Designing a minibinder against a UspA domain, one change at a time

How do you get a small protein to hold on to a surface where greasy and charged side chains sit close together? That was the problem posed by this UspA domain-containing protein from Desulfovibrionaceae. Its site combined helix, strand and loop, with leucine, methionine and aromatic residues scattered among acids, bases and neutral polar groups. Covering nonpolar surface generally pays, but any polar group stripped of its water needs a new partner.

Target sequence: MRHVLLATTGSDDCRRAEEFAVSYCAREAMPLRIIHAVDSSLEHYGQVDTLATEGDRHRFIGHARHQESHDATERLQRVMAHARALNVDYELYIEWDAPLYCIVKQARRDGSELLVIGGKRKRFNPFSLSRSLMRKAPCAVKQIHE

Starting binder, 88 residues: MGRITISNPKGVAVVVDPDFKILKIENLDKPLEDLTEEEVEEALADASSFLLALAEQTGSPEERYRLFKRYAREFKREFFERRARRRR

Predicted starting complex, target first:
């Protein structure tokens, strides 16, 4: 089934991209898939070496995952509420992996028609997530700047 | 209508409907039947964390979360009973 994939953090940098994707799906009668990649990489946990035991590290990582899940859900309420208000059929995907990998994998796996991404304009950076997605995504990419 | 899929770092996904009823648990890399009890527990715990946060936004957070925990226990029990029967 044809669908739009929206990659969002739920932050204000993604607000217009979220609005575009939901409105587009409503107008085109297309389902929306929302993906949020929770980057809980080892860099985030690299400061756990102050913990005394492996059991302590396991508990700390578990609490960090729970907090990140809570924060992500809070941020994503806006786009979900908008989709519900416009009767857009949506699915939400929360993935624990690097954003570039998760988003490209999802778009490829399900044959997404369009990938919508957000972000503010920044200085040229060939390694930015948005530029990497434009190079690697298996479908058209629409970036909506704030 | 609005399904929620929550994947953990090991690629196990819990799929729920908007009322937090578990519709399925799936893995891209292997059949559900080959998941260990620990893998299923971890996936349900990760989903619980997200769904608790979502329930806090919806007006009956403790009741919806309690229902999810019940659905998770029932799913686990049925899953392992089916696996035990299949492997006899």

The structures were computed, and every effect on binding was judged from a model's assessment of the interface, with nothing measured. Each round was compared with the baseline, meaning the best design up to that point. The model could not place the starting binder on the target with confidence, so its residues began with no assignable contacts.

Round 1 was G2F+I4W+S7Y, which put aromatic rings in place of Gly2, Ile4 and Ser7 in the binder's first strand. The variant ranked lower, and its position remained uncertain. So much added bulk may have been hard to fit along one strand, though no single replacement could be blamed.

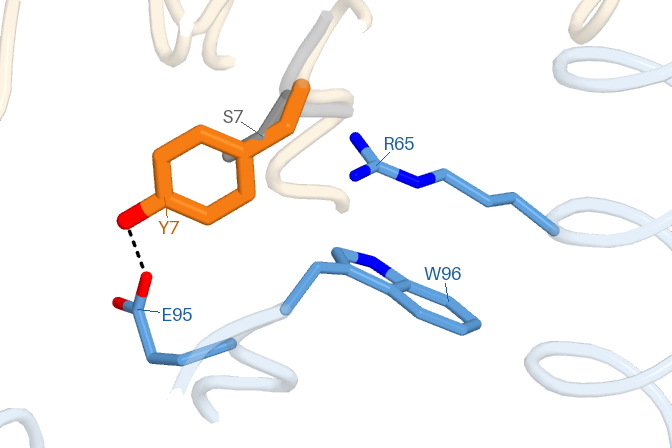
S7Y near target Arg65, Glu95 and Trp96, with the old binder laid onto the new pose; in the close-ups the old side chain is gray, the new one orange and target residues blue. Only one of the repeated predictions is pictured each time, with dashes for its possible hydrogen bonds; the description keeps to bonds found in a majority of the models.

Round 2, L23V+S49D+E81G, changed the binder's third strand, first helix and second helix, all at residues without known partners. Predicted affinity was about the same. No dependable binding mode appeared, so this said little about what those positions preferred.

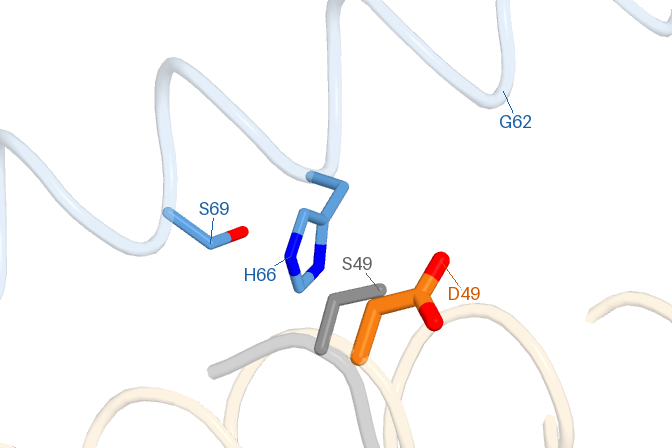
S49D with target Gly62, His66 and Ser69.

Round 3 was L28Y+F50D+L54E, which made a loop leucine aromatic and turned Phe50 and Leu54 of the binder's first helix into acids. It came out behind in the prediction, still without a settled placement. Putting charges where two hydrophobic side chains had been was a plausible cause, but the tyrosine could also have contributed.

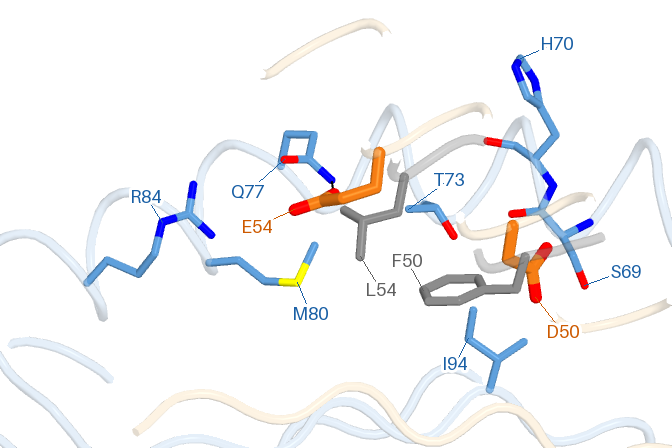
F50D and L54E with target Ser69, His70, Thr73, Gln77, Met80, Arg84 and Ile94.

In round 4, T5F+I6E+F50I put a ring and an acid next to each other in the binder's first strand and exchanged Phe50 for a smaller, branched side chain. This design underperformed in silico. With no reliable contacts before or after, the structures offered no explanation.

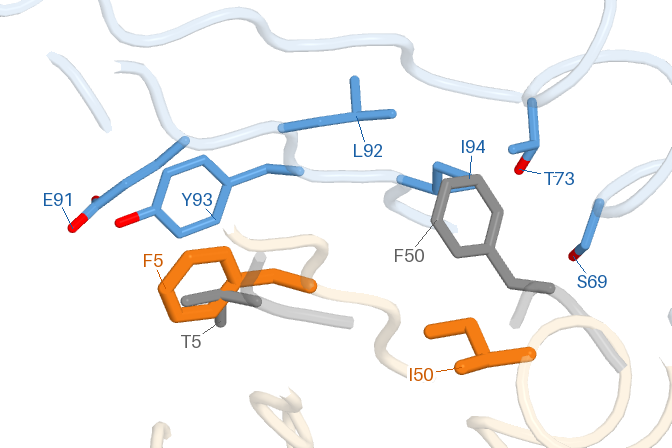
T5F and F50I with target Ser69, Thr73, Glu91, Leu92, Tyr93 and Ile94.

Round 5 tried L54E alone, again on the unplaced starting binder. It was less likely to bind, by the model, and its location stayed unclear. The acid at binder position 54 was thus unfavorable without any help from the other replacements of round 3, perhaps because that spot needed to be nonpolar.

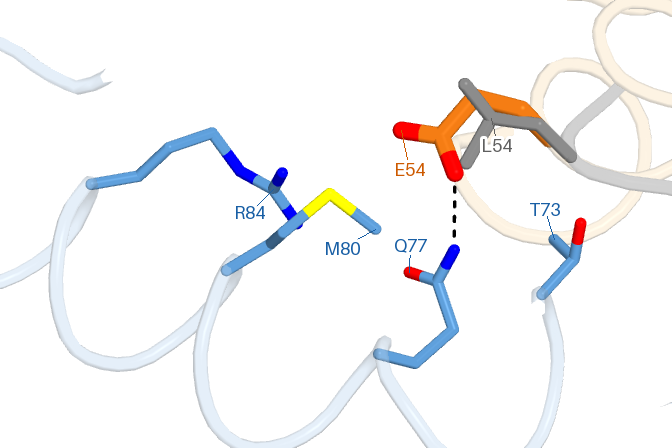
L54E with target Thr73, Gln77, Met80 and Arg84.

Round 6, M1F, exchanged the binder's flexible N-terminal methionine, which had no known partner, for a ring. The ranking was essentially unchanged. The extra aromatic surface did not give the binder a defined place on the target.

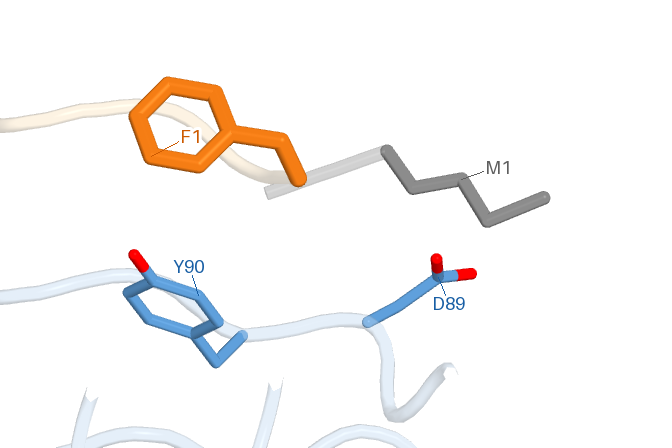
M1F with target Asp89 and Tyr90.

Round 7 was L32P, at a binder loop leucine that likewise had no assigned contacts. Predicted affinity was higher, and this became the baseline. Pro32 made no consistent contact with the target, so direct interactions did not explain the gain. Proline restricts the backbone, and it may have steadied the loop.

The model could now place the binder. Its first strand paired with the target strand running from Tyr90 to Ile94, while its first helix lay against the target helix carrying Thr73 and Met80.

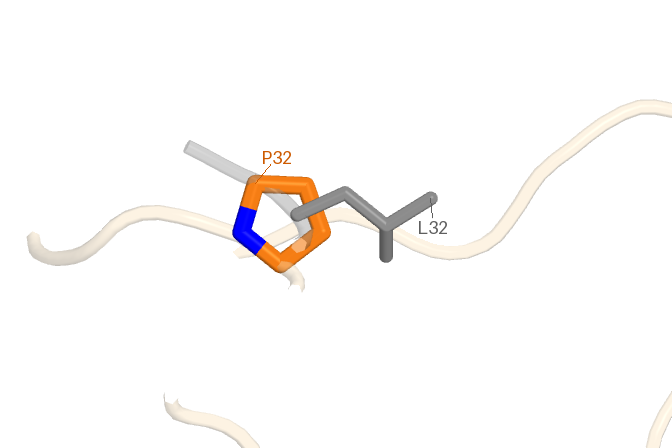
L32P, with no target residue close enough to be drawn.

Round 8, L54Y, replaced the binder leucine that rested against target Thr73 and Met80. The variant ranked far lower, and the model lost its confident placement. A rigid ring ending in a hydroxyl was probably too bulky or too polar for the space between the helices. Together with round 5, that suggested a need for a modest, nonpolar side chain.

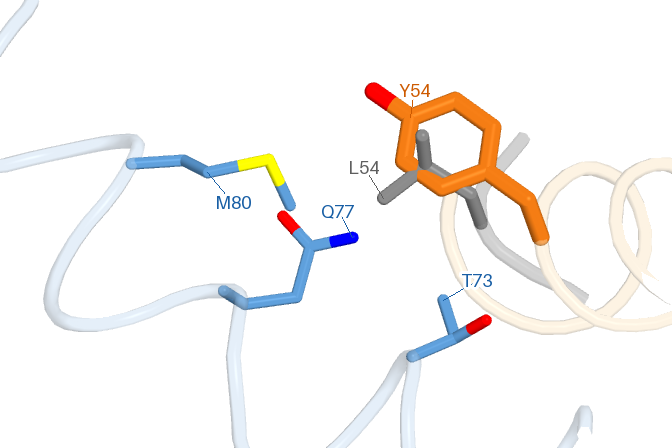
L54Y with target Thr73, Gln77 and Met80.

Round 9 combined D46E+F50Q+L54Q along the binder's first helix. Asp46 had lain against target Arg65 and formed a salt bridge with it, Phe50 had touched Ser69, Thr73 and Ile94, and Leu54 had touched Thr73 and Met80. The combination came out behind in the prediction, with no trustworthy new contacts. Glutamate kept the negative charge, so I would suspect the polar amides on a hydrophobic face, although this round could not separate the effects.

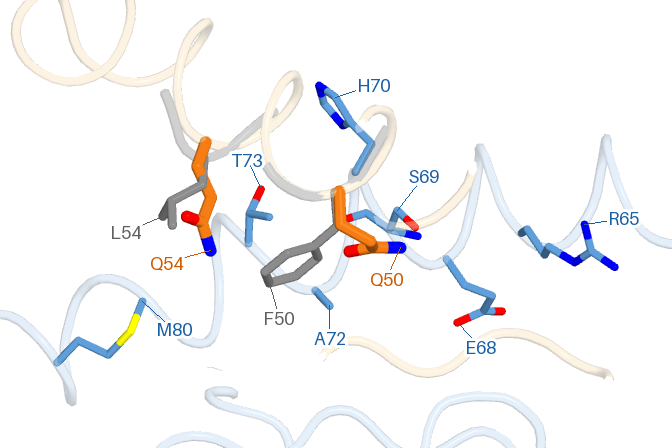
F50Q and L54Q, with the variant laid onto the earlier design's pose, beside target Arg65, Glu68, Ser69, His70, Ala72, Thr73 and Met80.

Round 10 was I6W+D46T+F50Y. Binder Ile6 and Phe50 had both leaned on target Ile94, with Phe50 also reaching Ser69 and Thr73, and Asp46 had paired with Arg65. Predicted affinity was much lower, and the binding mode became uncertain. Enlarging both neighbors of Ile94 may have crowded it. The threonine also removed a charge and is a mediocre helix former, so the cause remained open.

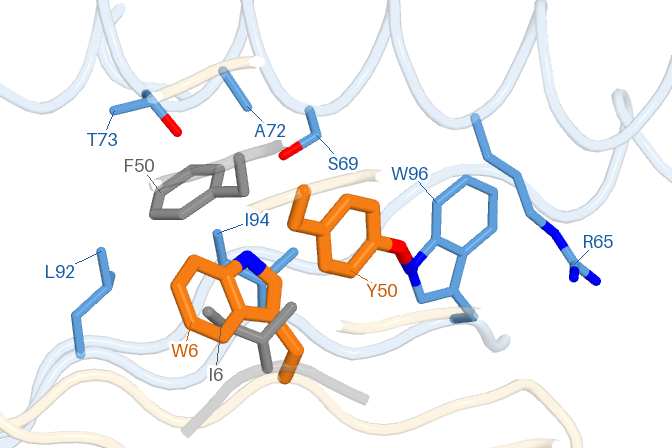
F50Y and I6W with target Arg65, Ser69, Ala72, Thr73, Leu92, Ile94 and Trp96.

Round 11, N8E, changed an asparagine at the end of the binder's first strand that only grazed target Trp96. It underperformed in silico and could not be placed reliably. Such a light contact hardly accounted for that. Asparagine adopts turn conformations more readily than glutamate, so the cost might have been in the binder's own backbone.

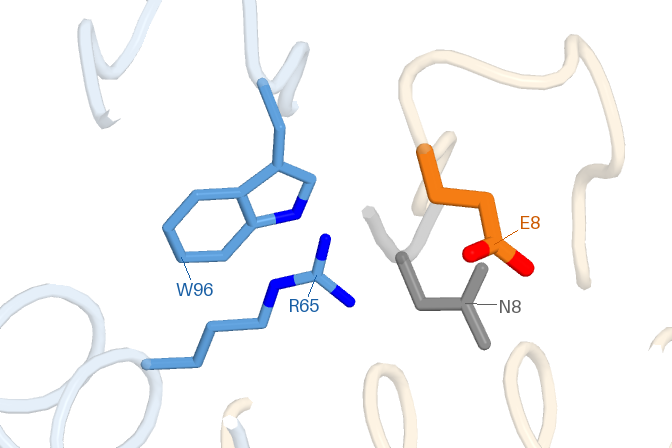
N8E with target Arg65 and Trp96.

In round 12, Q57L replaced a binder helix glutamine that lay against target Thr73 and Glu74, with its backbone hydrogen bonded to Gln77. The design was less likely to bind, by the model, and no longer had a well-defined position. Leucine could in principle have kept a backbone hydrogen bond. More likely, a purely hydrophobic side chain was a poor neighbor for this polar stretch, especially the carboxylate of Glu74.

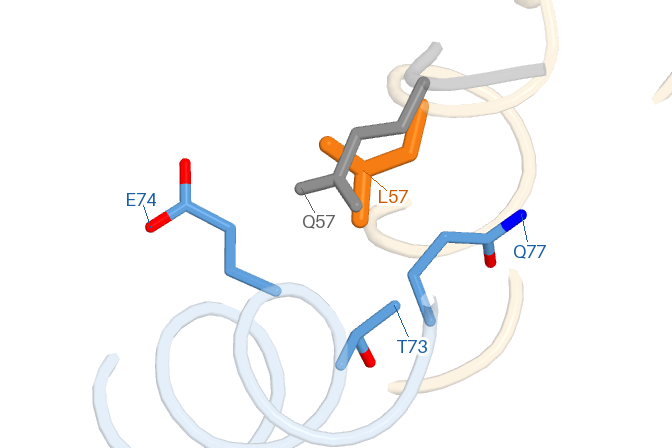
Q57L with target Thr73, Glu74 and Gln77.

Round 13, L54M, returned to the binder leucine on target Thr73 and Met80. The variant came out about level in the prediction, and the baseline was kept. Met54 still touched Thr73 but not Met80. Being nonpolar, flexible and close to leucine in size, it presumably fitted where glutamate and tyrosine had not.

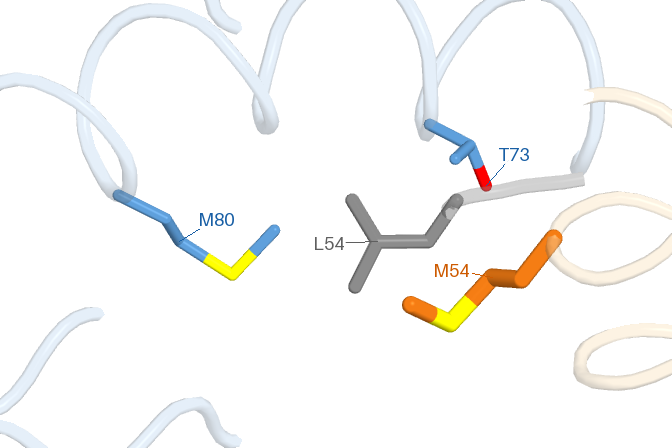
L54M with target Thr73 and Met80.

Round 14 was F50N, removing the binder ring that spanned target Ser69, Thr73 and Ile94. It ranked lower, and the model was no longer sure where the binder sat. This replacement isolated position 50, and it suggested that a small amide could not stand in for a broad nonpolar surface reaching both the target's helix and its strand.

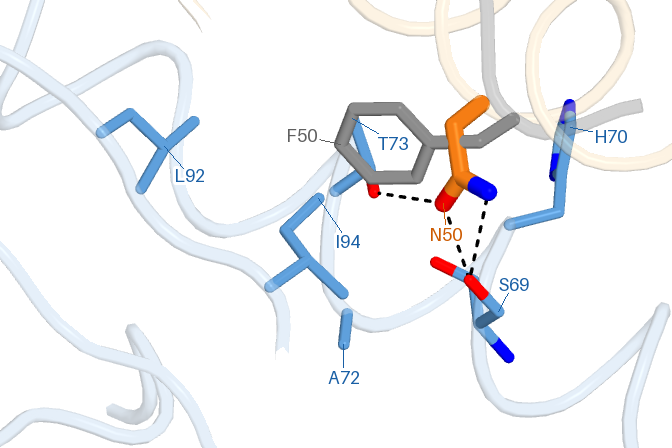
F50N with target Ser69, His70, Ala72, Thr73, Leu92 and Ile94.

Round 15 was G2T+L28Q+L54N. Binder Gly2 had made a backbone hydrogen bond with the backbone of target Tyr90, Leu28 had just brushed Lys105 and Arg109, and Leu54 had sat on Thr73 and Met80. The design underperformed by a wide margin in silico, leaving no dependable contacts. A short polar residue at 54 fitted the earlier pattern, but losing glycine's flexibility or the loop leucine could have added to the drop.

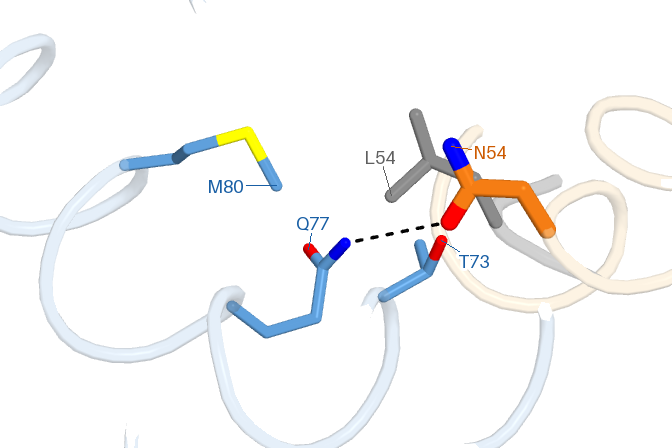
L54N with target Thr73, Gln77 and Met80.

Round 16, R3Q, changed a binder arginine whose backbone was hydrogen bonded to that of target Leu92. Predicted affinity was lower, and the placement became doubtful. Since glutamine has the same backbone groups, that contact did not explain the result. The positive charge may have helped at a distance, given the acidic Glu91 on the target strand.

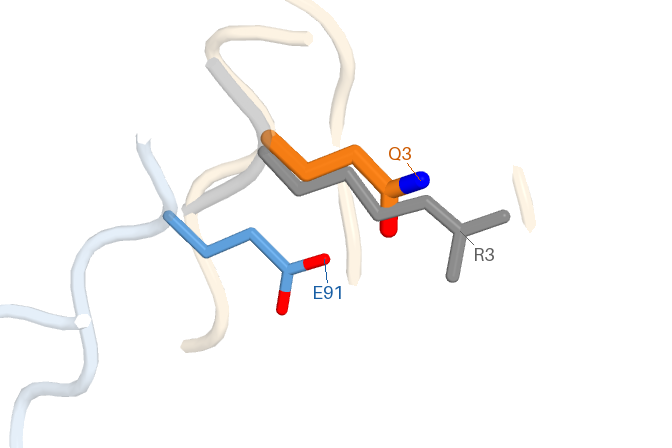
R3Q with target Glu91.

Round 17 brought together I4M+E42L+F50L. Binder Ile4 had rested on target Leu92, Glu42 had formed a salt bridge with Arg65, and Phe50 had covered Ser69, Thr73 and Ile94. The variant was far less likely to bind, by the model, and had no clear binding mode. All the new side chains were hydrophobic, so greasiness alone was evidently not enough. The design had given up a strand-favoring branched residue, a charge pair and a flat ring, and any of these might have mattered.

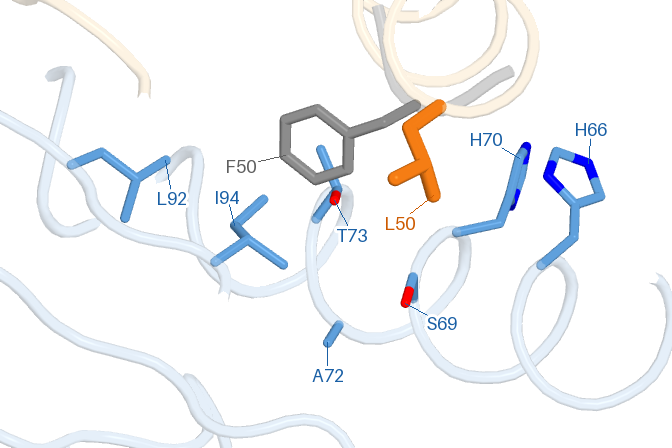
F50L with target His66, Ser69, His70, Ala72, Thr73, Leu92 and Ile94.

Round 18 was D46Y, at the binder aspartate that lay against target Arg65 and formed a salt bridge with it. It came out far ahead in the prediction and became the baseline, carrying L32P with it. Tyr46 left Arg65 and settled against target Trp96. Farther along the helix, binder Leu54 gained both a side-chain contact with target Gln77 and a hydrogen bond to it from the backbone.

An exposed salt bridge is often worth little because water competes for both charges, whereas a ring against tryptophan buries substantial surface. That probably anchored the helix better. The glutamate and threonine tried here earlier offered no such ring, though both had come with other replacements.

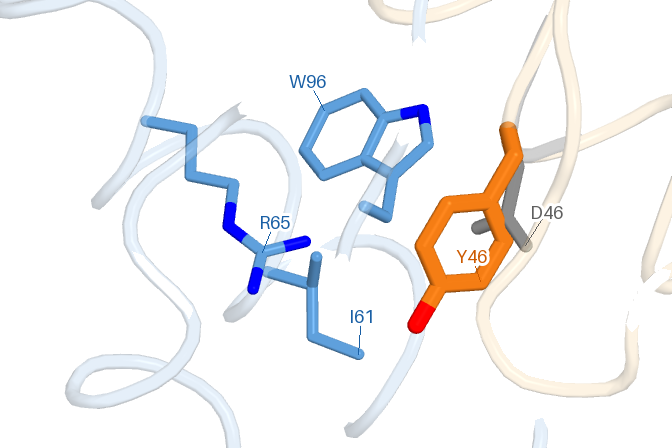
D46Y, with the old binder laid onto the new pose, beside target Ile61, Arg65 and Trp96.

Round 19 was M1P+T5I+G11R. Binder Met1 had touched target Asp89 and Tyr90. Thr5 had lain against Tyr93 while pairing its backbone with those of Leu92 and Ile94, and Gly11, in the second strand, had no lasting contact. The combination outperformed the baseline in silico and was kept.

Pro1 now made a backbone hydrogen bond with target Tyr90. Ile5 preserved the strand pairing and the Tyr93 contact, and also reached Glu91. Arg11 formed a salt bridge with Glu95, though it came close to the like charge of Lys105. Elsewhere, binder Arg3 gained a backbone bond to Tyr90 while Gly2 lost its own, Ile4 reached Met80, the Ser7 side chain bonded to the backbone of Ile94, and Phe50 lost a contact with Leu92. Better strand pairing and the new charge pair were both plausible reasons, and no replacement could be credited alone.

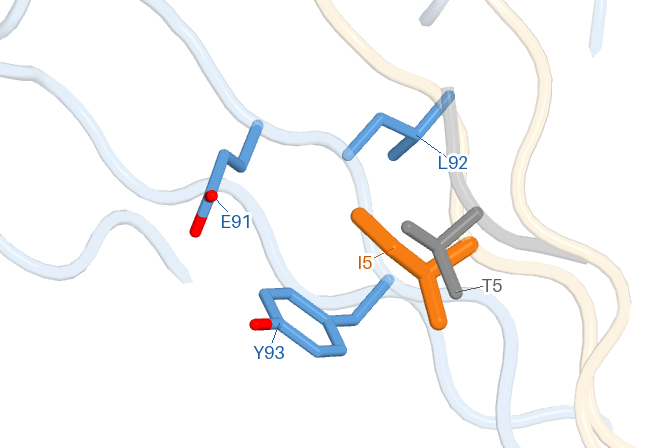
T5I with target Glu91, Leu92 and Tyr93.

That left M1P+T5I+G11R+L32P+D46Y as the best design overall. It ranked far higher than the start and had a confidently predicted interface.

Final binder: PGRIIISNPKRVAVVVDPDFKILKIENLDKPPEDLTEEEVEEALAYASSFLLALAEQTGSPEERYRLFKRYAREFKREFFERRARRRR

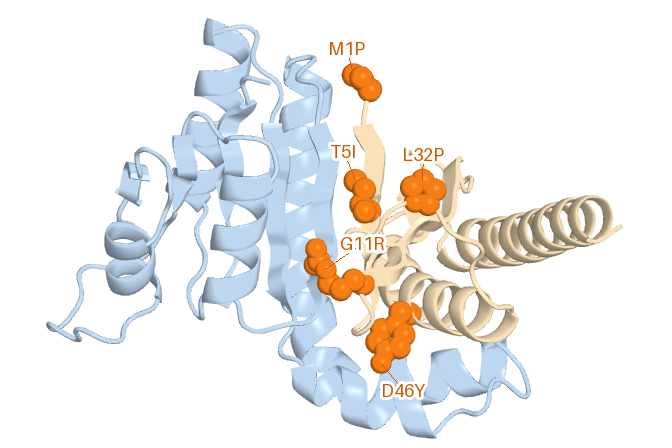
The whole final complex, with the target pale blue, the binder pale orange and the side chains that differ from the start shown as orange spheres.

For this target, the predictions favored a binder that paired a strand with the target's sheet and laid a helix alongside. Binder residues 1, 3, 5 and 7 supplied backbone hydrogen bonds along target Tyr90, Leu92 and Ile94. Branched, strand-friendly isoleucines covered the nearby side chains, with Ile4 on Met80 and Leu92, Ile5 on Glu91 and Tyr93, and Ile6 on Ile94.

On the binder helix, the model favored an aromatic residue at 46 against target Trp96, which binder Pro9 also touched, and phenylalanine at 50 over Thr73, Leu76 and Ile94. Position 54 suited leucine, which met Thr73, Gln77 and Met80, or methionine about equally well. Position 57 did better as a polar glutamine beside Glu74 and Gln77. Around the edge, binder Arg11 and Asp29 paired with target Glu95 and Lys105, although neither was tested alone. Keeping Arg3 and Asn8 and putting proline at 32 were also favored, for reasons the contacts did not reveal.

The changes to avoid, by these predictions, were an acid or a bulky ring at binder position 54, a small polar residue at 50 and leucine at 57. Large aromatics in the pairing strand also looked unpromising, but that evidence came only from combined replacements.